# Substitutions in a nanobody against a Verrucomicrobiota LTD domain-containing protein

The target is an LTD domain-containing protein from Verrucomicrobiota.

Target sequence: MRIEIRSVHHRGKHGKEYVSLKANADCDAGAYILADSTCRSDGEITGSLRRTFWLPSKRIAKGDYIHVYTSGGANTSFTNRSRTSTHIVYWGLPDAIWKDDSSCAVLFDIGAWQYCPVQMPSLGAPLLT

Starting nanobody, numbered sequentially along the chain: QVQLVESGGGLVQAGGSLRLSCAASGITVRLSVMAWYRQDPGKQRALVARIFPDGSIKYDDSVKGRFTISRDNAKNTVHLQMNSLKPEDTAVYYCNAWSPRTDKDYWGQGTQVTVSS

The predicted pose of the binder on its target:
Amino acid sequence: MRIEIRSVHHRGKHGKEYVSLKANADCDAGAYILADSTCRSDGEITGSLRRTFWLPSKRIAKGDYIHVYTSGGANTSFTNRSRTSTHIVYWGLPDAIWKDDSSCAVLFDIGAWQYCPVQMPSLGAPLLT
Amino acid sequence: QVQLVESGGGLVQAGGSLRLSCAASGITVRLSVMAWYRQDPGKQRALVARIFPDGSIKYDDSVKGRFTISRDNAKNTVHLQMNSLKPEDTAVYYCNAWSPRTDKDYWGQGTQVTVSS
Repeated sequence: MRIEIRSVHHRGKHGKEYVSLKANADCDAGAYILADSTCRSDGEITGSLRRTFWLPSKRIAKGDYIHVYTSGGANTSFTNRSRTSTHIVYWGLPDAIWKDDSSCAVLFDIGAWQYCPVQMPSLGAPLLT
Repeated sequence: QVQLVESGGGLVQAGGSLRLSCAASGITVRLSVMAWYRQDPGKQRALVARIFPDGSIKYDDSVKGRFTISRDNAKNTVHLQMNSLKPEDTAVYYCNAWSPRTDKDYWGQGTQVTVSS
């Protein structure tokens, strides 16, 4: 993984809570999914993934931070005290989620993905019989 | 240097209206959590209304339908339209801003609202 979870800040406070991530190498934020789950003190994930956020594709430099706010807003960035960039990213949820002491953030590095549209072929397509 | 400067307070008859304004400098209103708080004598400050960066709004139940928070991102200002004022709305009103950039709360000096019966 080229991005690590640093900490969760202001948990339970809508509009203020965020997960701080740090890039240890140049990467694309879009290669990562952040999720809300339940874990024990030994680090075992004991709940299903409740909510997931696929980070938007953006070039992230080594030493940059990504602050993922659970609330909504316009994504932005600024130069931080360490003279790297802090990227502000919004999940867009209607309320705070990091409320329980057993709550944990889980970060996934996406190796590959694929998709399938759920719509049926249109009736205008030739019928094969 | 973050500054929040409130204006628009004063004395008004019950049933009247006031419009509070908060001019912000050193902080970008569009990117901040902006709020109005009130303080009654001998009590702690209480939330009246909050507007989030995505434009969503939360009101205290006592002011719903009477007060409207709004912002003007171009002028970097936040407003509180106070309609159908009651004597119990009498308080000092404070502008509050929370910036994700600095991870800090900022406060104005307050403006007095007095509603006479």

All structures and effects on binding below are computational predictions, not measurements.

## D54S

Going by the prediction, D54S leaves affinity far lower than that of the starting design, which remains the incumbent. The binder's D54, in CDR2, rests against G72 in a target loop, and with serine the nanobody cannot be placed reliably. Glycine offers only backbone, so aspartate's reach or charge may suit this spot.

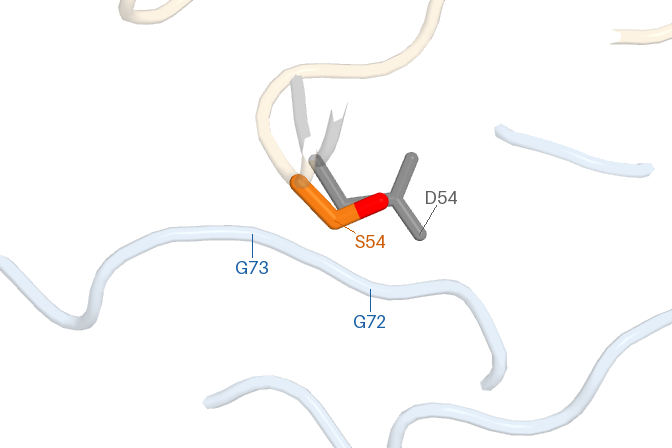
D54S beside target G72 and G73, with the old side chain gray, the new one orange and target residues blue. Dashes in these pictures mark polar contacts in a single prediction; the text follows the consensus of the predictions, so the two can differ.

## W98N

One would expect the W98N mutant to bind much more weakly than the incumbent. The binder's W98, in CDR3, lies against target K16 and Y69, while the asparagine version has no dependable binding geometry. A small amide probably cannot replace the broad surface that a ring offers to lysine and tyrosine. W98 stays.

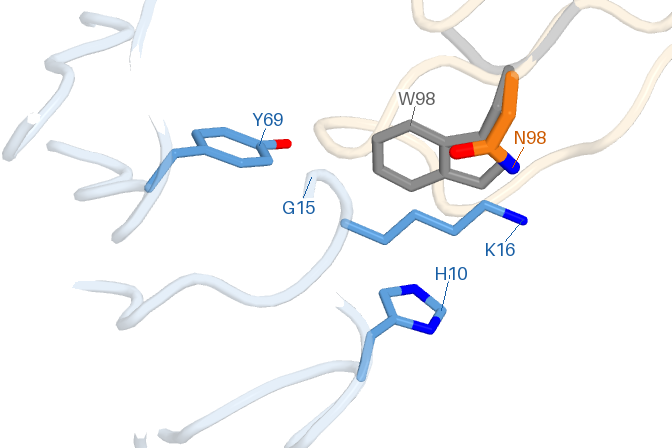
W98N overlaid on the earlier design's pose, with target H10, G15, K16 and Y69.

## R101Q

The R101Q mutant outperforms the incumbent in predicted binding and takes its place. Both arginine and glutamine at this CDR3 position contact F78 on a target strand, so the contacts alone do not explain the gain. Shedding a positive charge may help on a face that carries target K16 and R81.

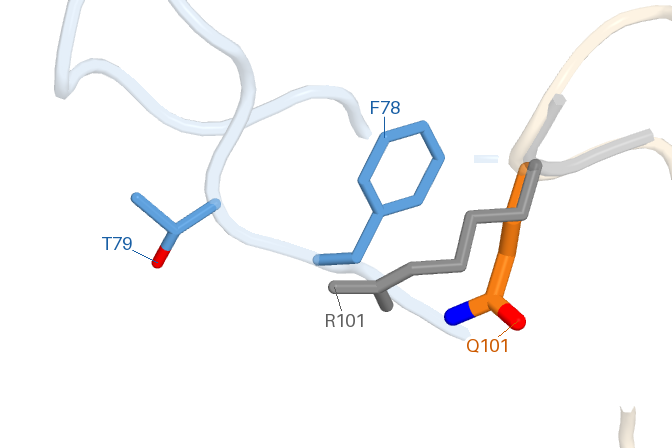
R101Q with target F78 and T79.

## L31I and P100Y

Modelled affinity after L31I and P100Y stands far below the incumbent's, and neither is kept. The binder's L31, in CDR1, only grazes target A74, T76 and Y90, whereas P100 in CDR3 sits against the target's strand residues Y69 and I88. The mutant finds no convincing placement. Losing the proline is the natural suspect, but the pair does not separate the two effects.

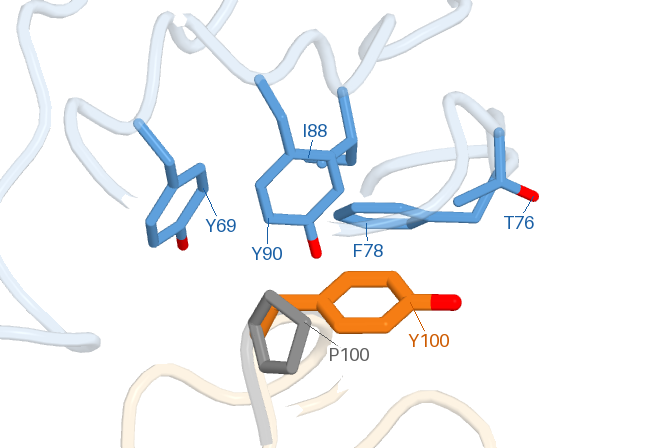
P100Y with target Y69, T76, F78, I88 and Y90.

## P100L

The computed effect of P100L is a large drop in binding, so the incumbent holds. Where proline meets target Y69 and I88, leucine leaves the whole pose uncertain. Changing position 100 can therefore do serious damage without any change at 31, and hydrophobicity alone seems insufficient for this patch.

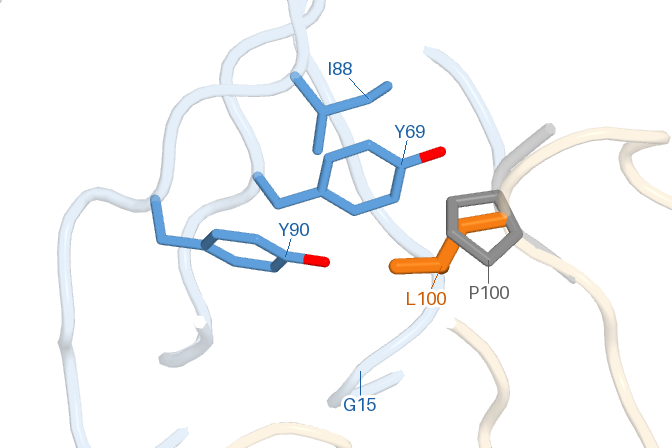
P100L with target G15, Y69, I88 and Y90.

## W98Y

W98Y is predicted to make the binder superior to the incumbent, and it is carried forward with R101Q. Tryptophan in this background contacts target H10 and K16. Tyrosine keeps K16, lies against target Y69 and hydrogen-bonds to it, suggesting that a ring with a polar tip suits the site.

Elsewhere, binder K58 gains a salt bridge to target D95 and binder P100 loses touch with target I88, so the gain may not be purely local.

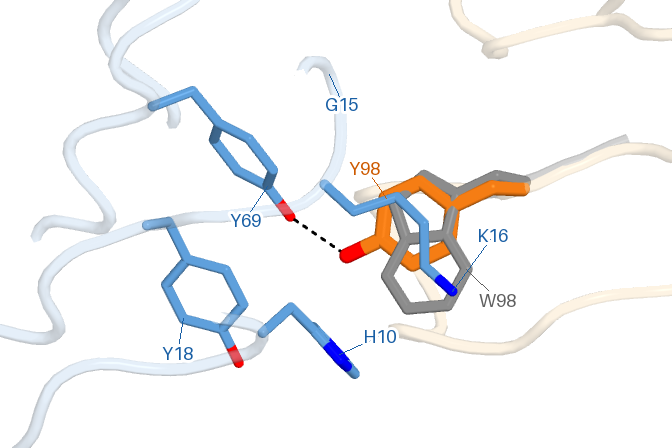
W98Y with target H10, G15, K16, Y18 and Y69.

## F52Y and K104R

It would seem that F52Y and K104R together leave predicted affinity higher, and both join the incumbent. In CDR2, Y52 covers target H14 and G15 just as phenylalanine does. In CDR3, K104 has no consistent partner, while R104 comes close to the similarly charged target R81. The salt bridge from binder K58 to target D95 also disappears. These contacts do not account for the improvement, and neither substitution can be credited alone.

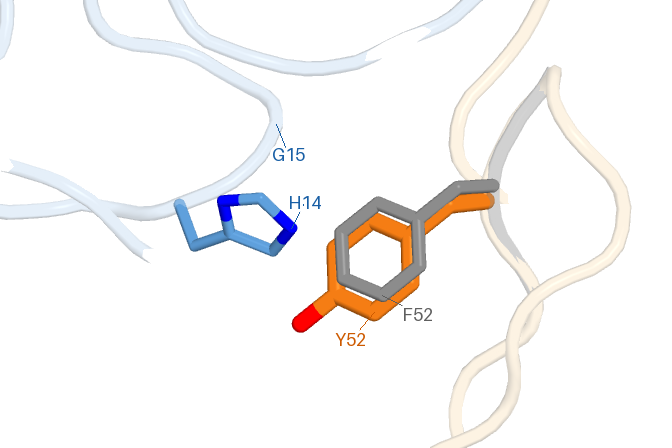
F52Y with target H14 and G15.

## Y52R and Q101R

One would expect the mutant carrying Y52R and Q101R to bind far more weakly, and it is dropped. The incumbent sets Y52 against target H14 and G15 and Q101 against target F78, but with two arginines no reliable complex emerges. Q101R undoes an earlier gain and Y52R removes a ring from the target loop, so both may contribute, as may the added positive charge.

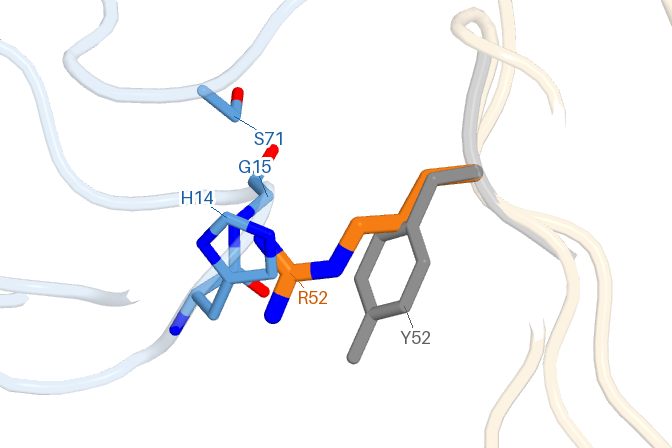
Y52R overlaid on the earlier design's pose, with target H14, G15 and S71.

## Y52P

In predicted binding, the Y52P mutant falls far short of the incumbent. Proline retains target G15 but loses H14. Other binder residues gain contacts: D54 hydrogen-bonds to the backbone of target G72, S56 hydrogen-bonds to target H14, and K58 leans on that histidine. These apparently cannot make up for the missing ring or for proline's constraint on CDR2, so Y52 stays.

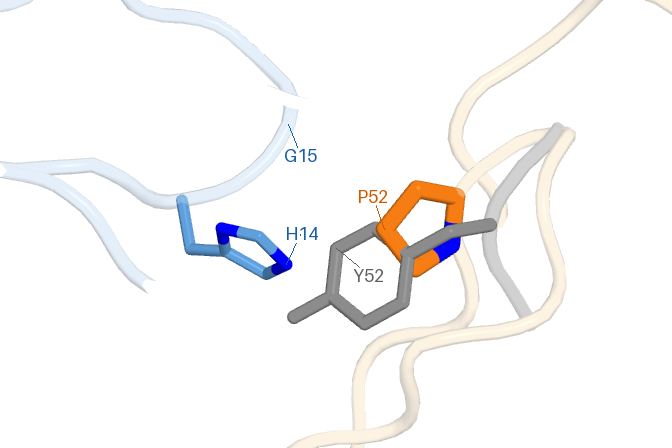
Y52P with target H14 and G15.

## Y52F and Y98F

Computed affinity after Y52F and Y98F stands below that of the incumbent, which keeps both tyrosines. Each substitution removes a hydroxyl. F52 still covers target H14 and G15, whereas F98 holds target K16 but loses both the packing and the hydrogen bond with target Y69. That points toward position 98, although position 52 may share the cost.

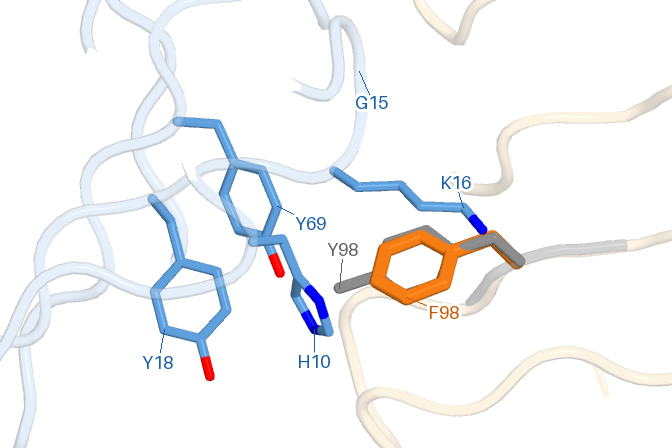
Y98F with target H10, G15, K16, Y18 and Y69.

## Y52S

The modelled effect of Y52S is sharply reduced binding, leaving the incumbent in place. Tyrosine spans target H14 and G15, while serine makes no lasting contact with the target. A hydroxyl on a short side chain seems to be no substitute for the ring, which fits the result with proline.

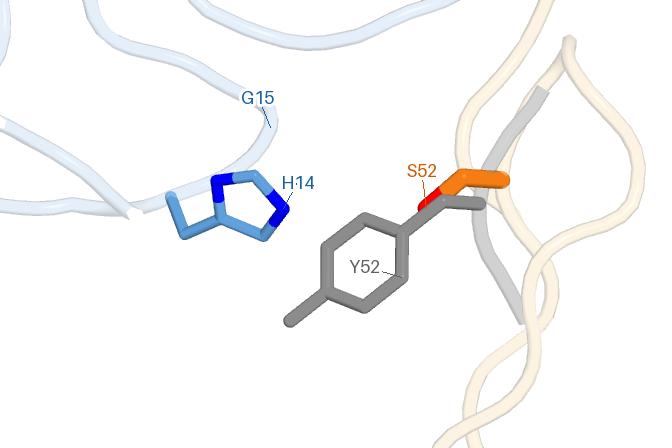
Y52S with target H14 and G15.

## P100I

P100I is expected to put the binder about on par with the incumbent, so proline is retained. P100 now touches only target Y69, and isoleucine adds target I88 without a clear benefit. Proline is thus not indispensable, and size alone cannot explain the result with leucine, an isomer of isoleucine. Branching may matter, or the background may, since P100L predates the changes at 52, 98 and 104.

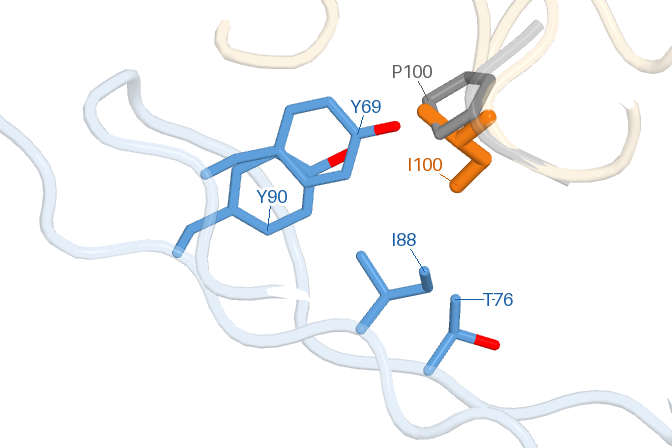
P100I with target Y69, T76, I88 and Y90.

## Y98D and Q101Y

Y98D with Q101Y appears to leave computed affinity far lower, and the pair is discarded. In the incumbent, Y98 engages target K16 and Y69 and Q101 meets target F78, but the mutant has no well-defined pose. Aspartate could in principle pair with K16, yet it gives up the ring, as asparagine does. The share owed to Q101Y is unknown.

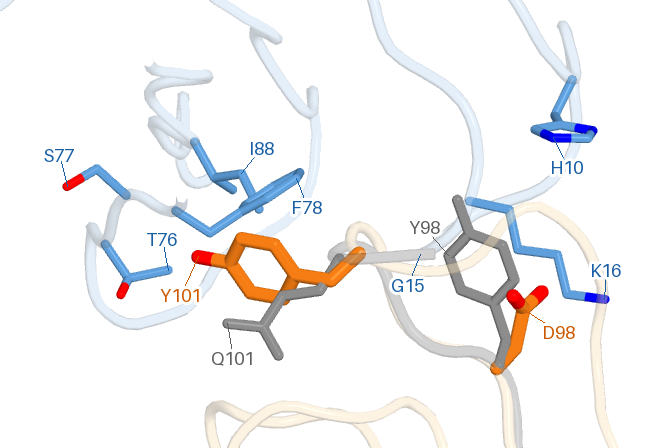
Y98D and Q101Y overlaid on the earlier design's pose, with target H10, G15, K16, T76, S77, F78 and I88.

## D54T

One would expect the D54T mutant to bind much less tightly than the incumbent, so D54 stays. Aspartate sits against target G72, and threonine, like serine, leaves the nanobody's placement unresolved. Two neutral hydroxyl residues faring so poorly suggests that the carboxylate's charge or shape matters, though the G72 contact does not reveal why.

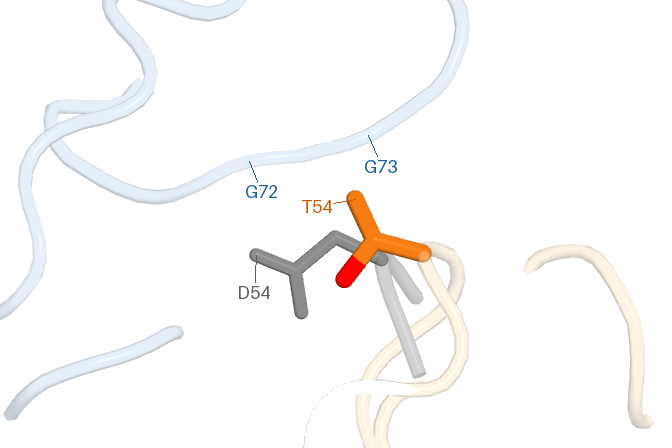
D54T with target G72 and G73.

## Y98F and D105E

The mutant with Y98F and D105E underperforms the incumbent in predicted binding and is set aside. F98 contacts target H10 and K16 but again loses Y69 and its hydrogen bond. In CDR3, E105 preserves the salt bridge that D105 makes with target K16. Both mutants containing Y98F lose ground, which suggests that the hydroxyl is useful, although neither tests it alone.

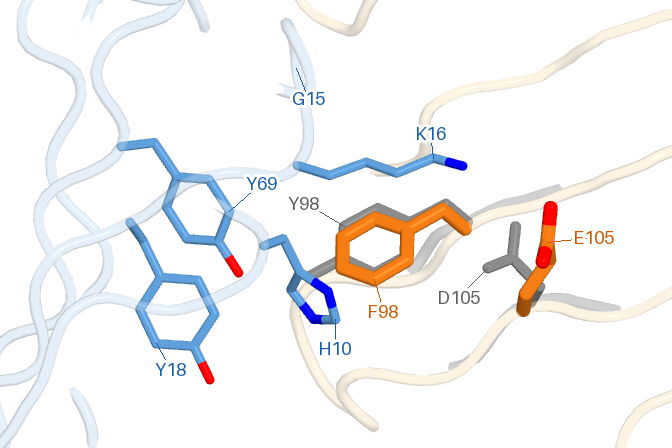
Y98F and D105E with target H10, G15, K16, Y18 and Y69.

## The final design and what the target wants

The best design carries F52Y, W98Y, R101Q and K104R. It is predicted to bind far better than the start, with a confidently modelled interface.

Final sequence: QVQLVESGGGLVQAGGSLRLSCAASGITVRLSVMAWYRQDPGKQRALVARIYPDGSIKYDDSVKGRFTISRDNAKNTVHLQMNSLKPEDTAVYYCNAYSPQTDRDYWGQGTQVTVSS

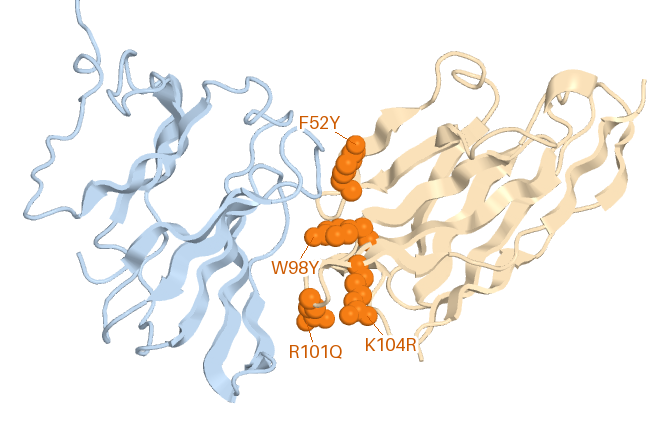
The final complex, with the target pale blue, the binder pale orange and the side chains from F52Y, W98Y, R101Q and K104R as orange spheres.

The predictions favor aromatic rings at binder positions 52 and 98. At 52, tyrosine or phenylalanine covers target H14 and G15. At 98, tyrosine does best, lying against target K16 and hydrogen-bonding to Y69. They also favor aspartate at 54 beside target G72, proline or isoleucine at 100 against target Y69, and glutamine over arginine at 101 on target F78.

Around these, binder V33 touches target G15, D103 hydrogen-bonds to target H10 and Y18, and D105 pairs with target K16. None of the three is varied alone, nor is R104, so their individual worth remains open.

The substitutions to avoid, according to the predictions, are serine or proline at 52, serine or threonine at 54, asparagine at 98 and, at least in the background tested, leucine at 100. Arginine at 52, aspartate or phenylalanine at 98 and tyrosine at 100 also look unfavorable, though that evidence comes only from paired substitutions.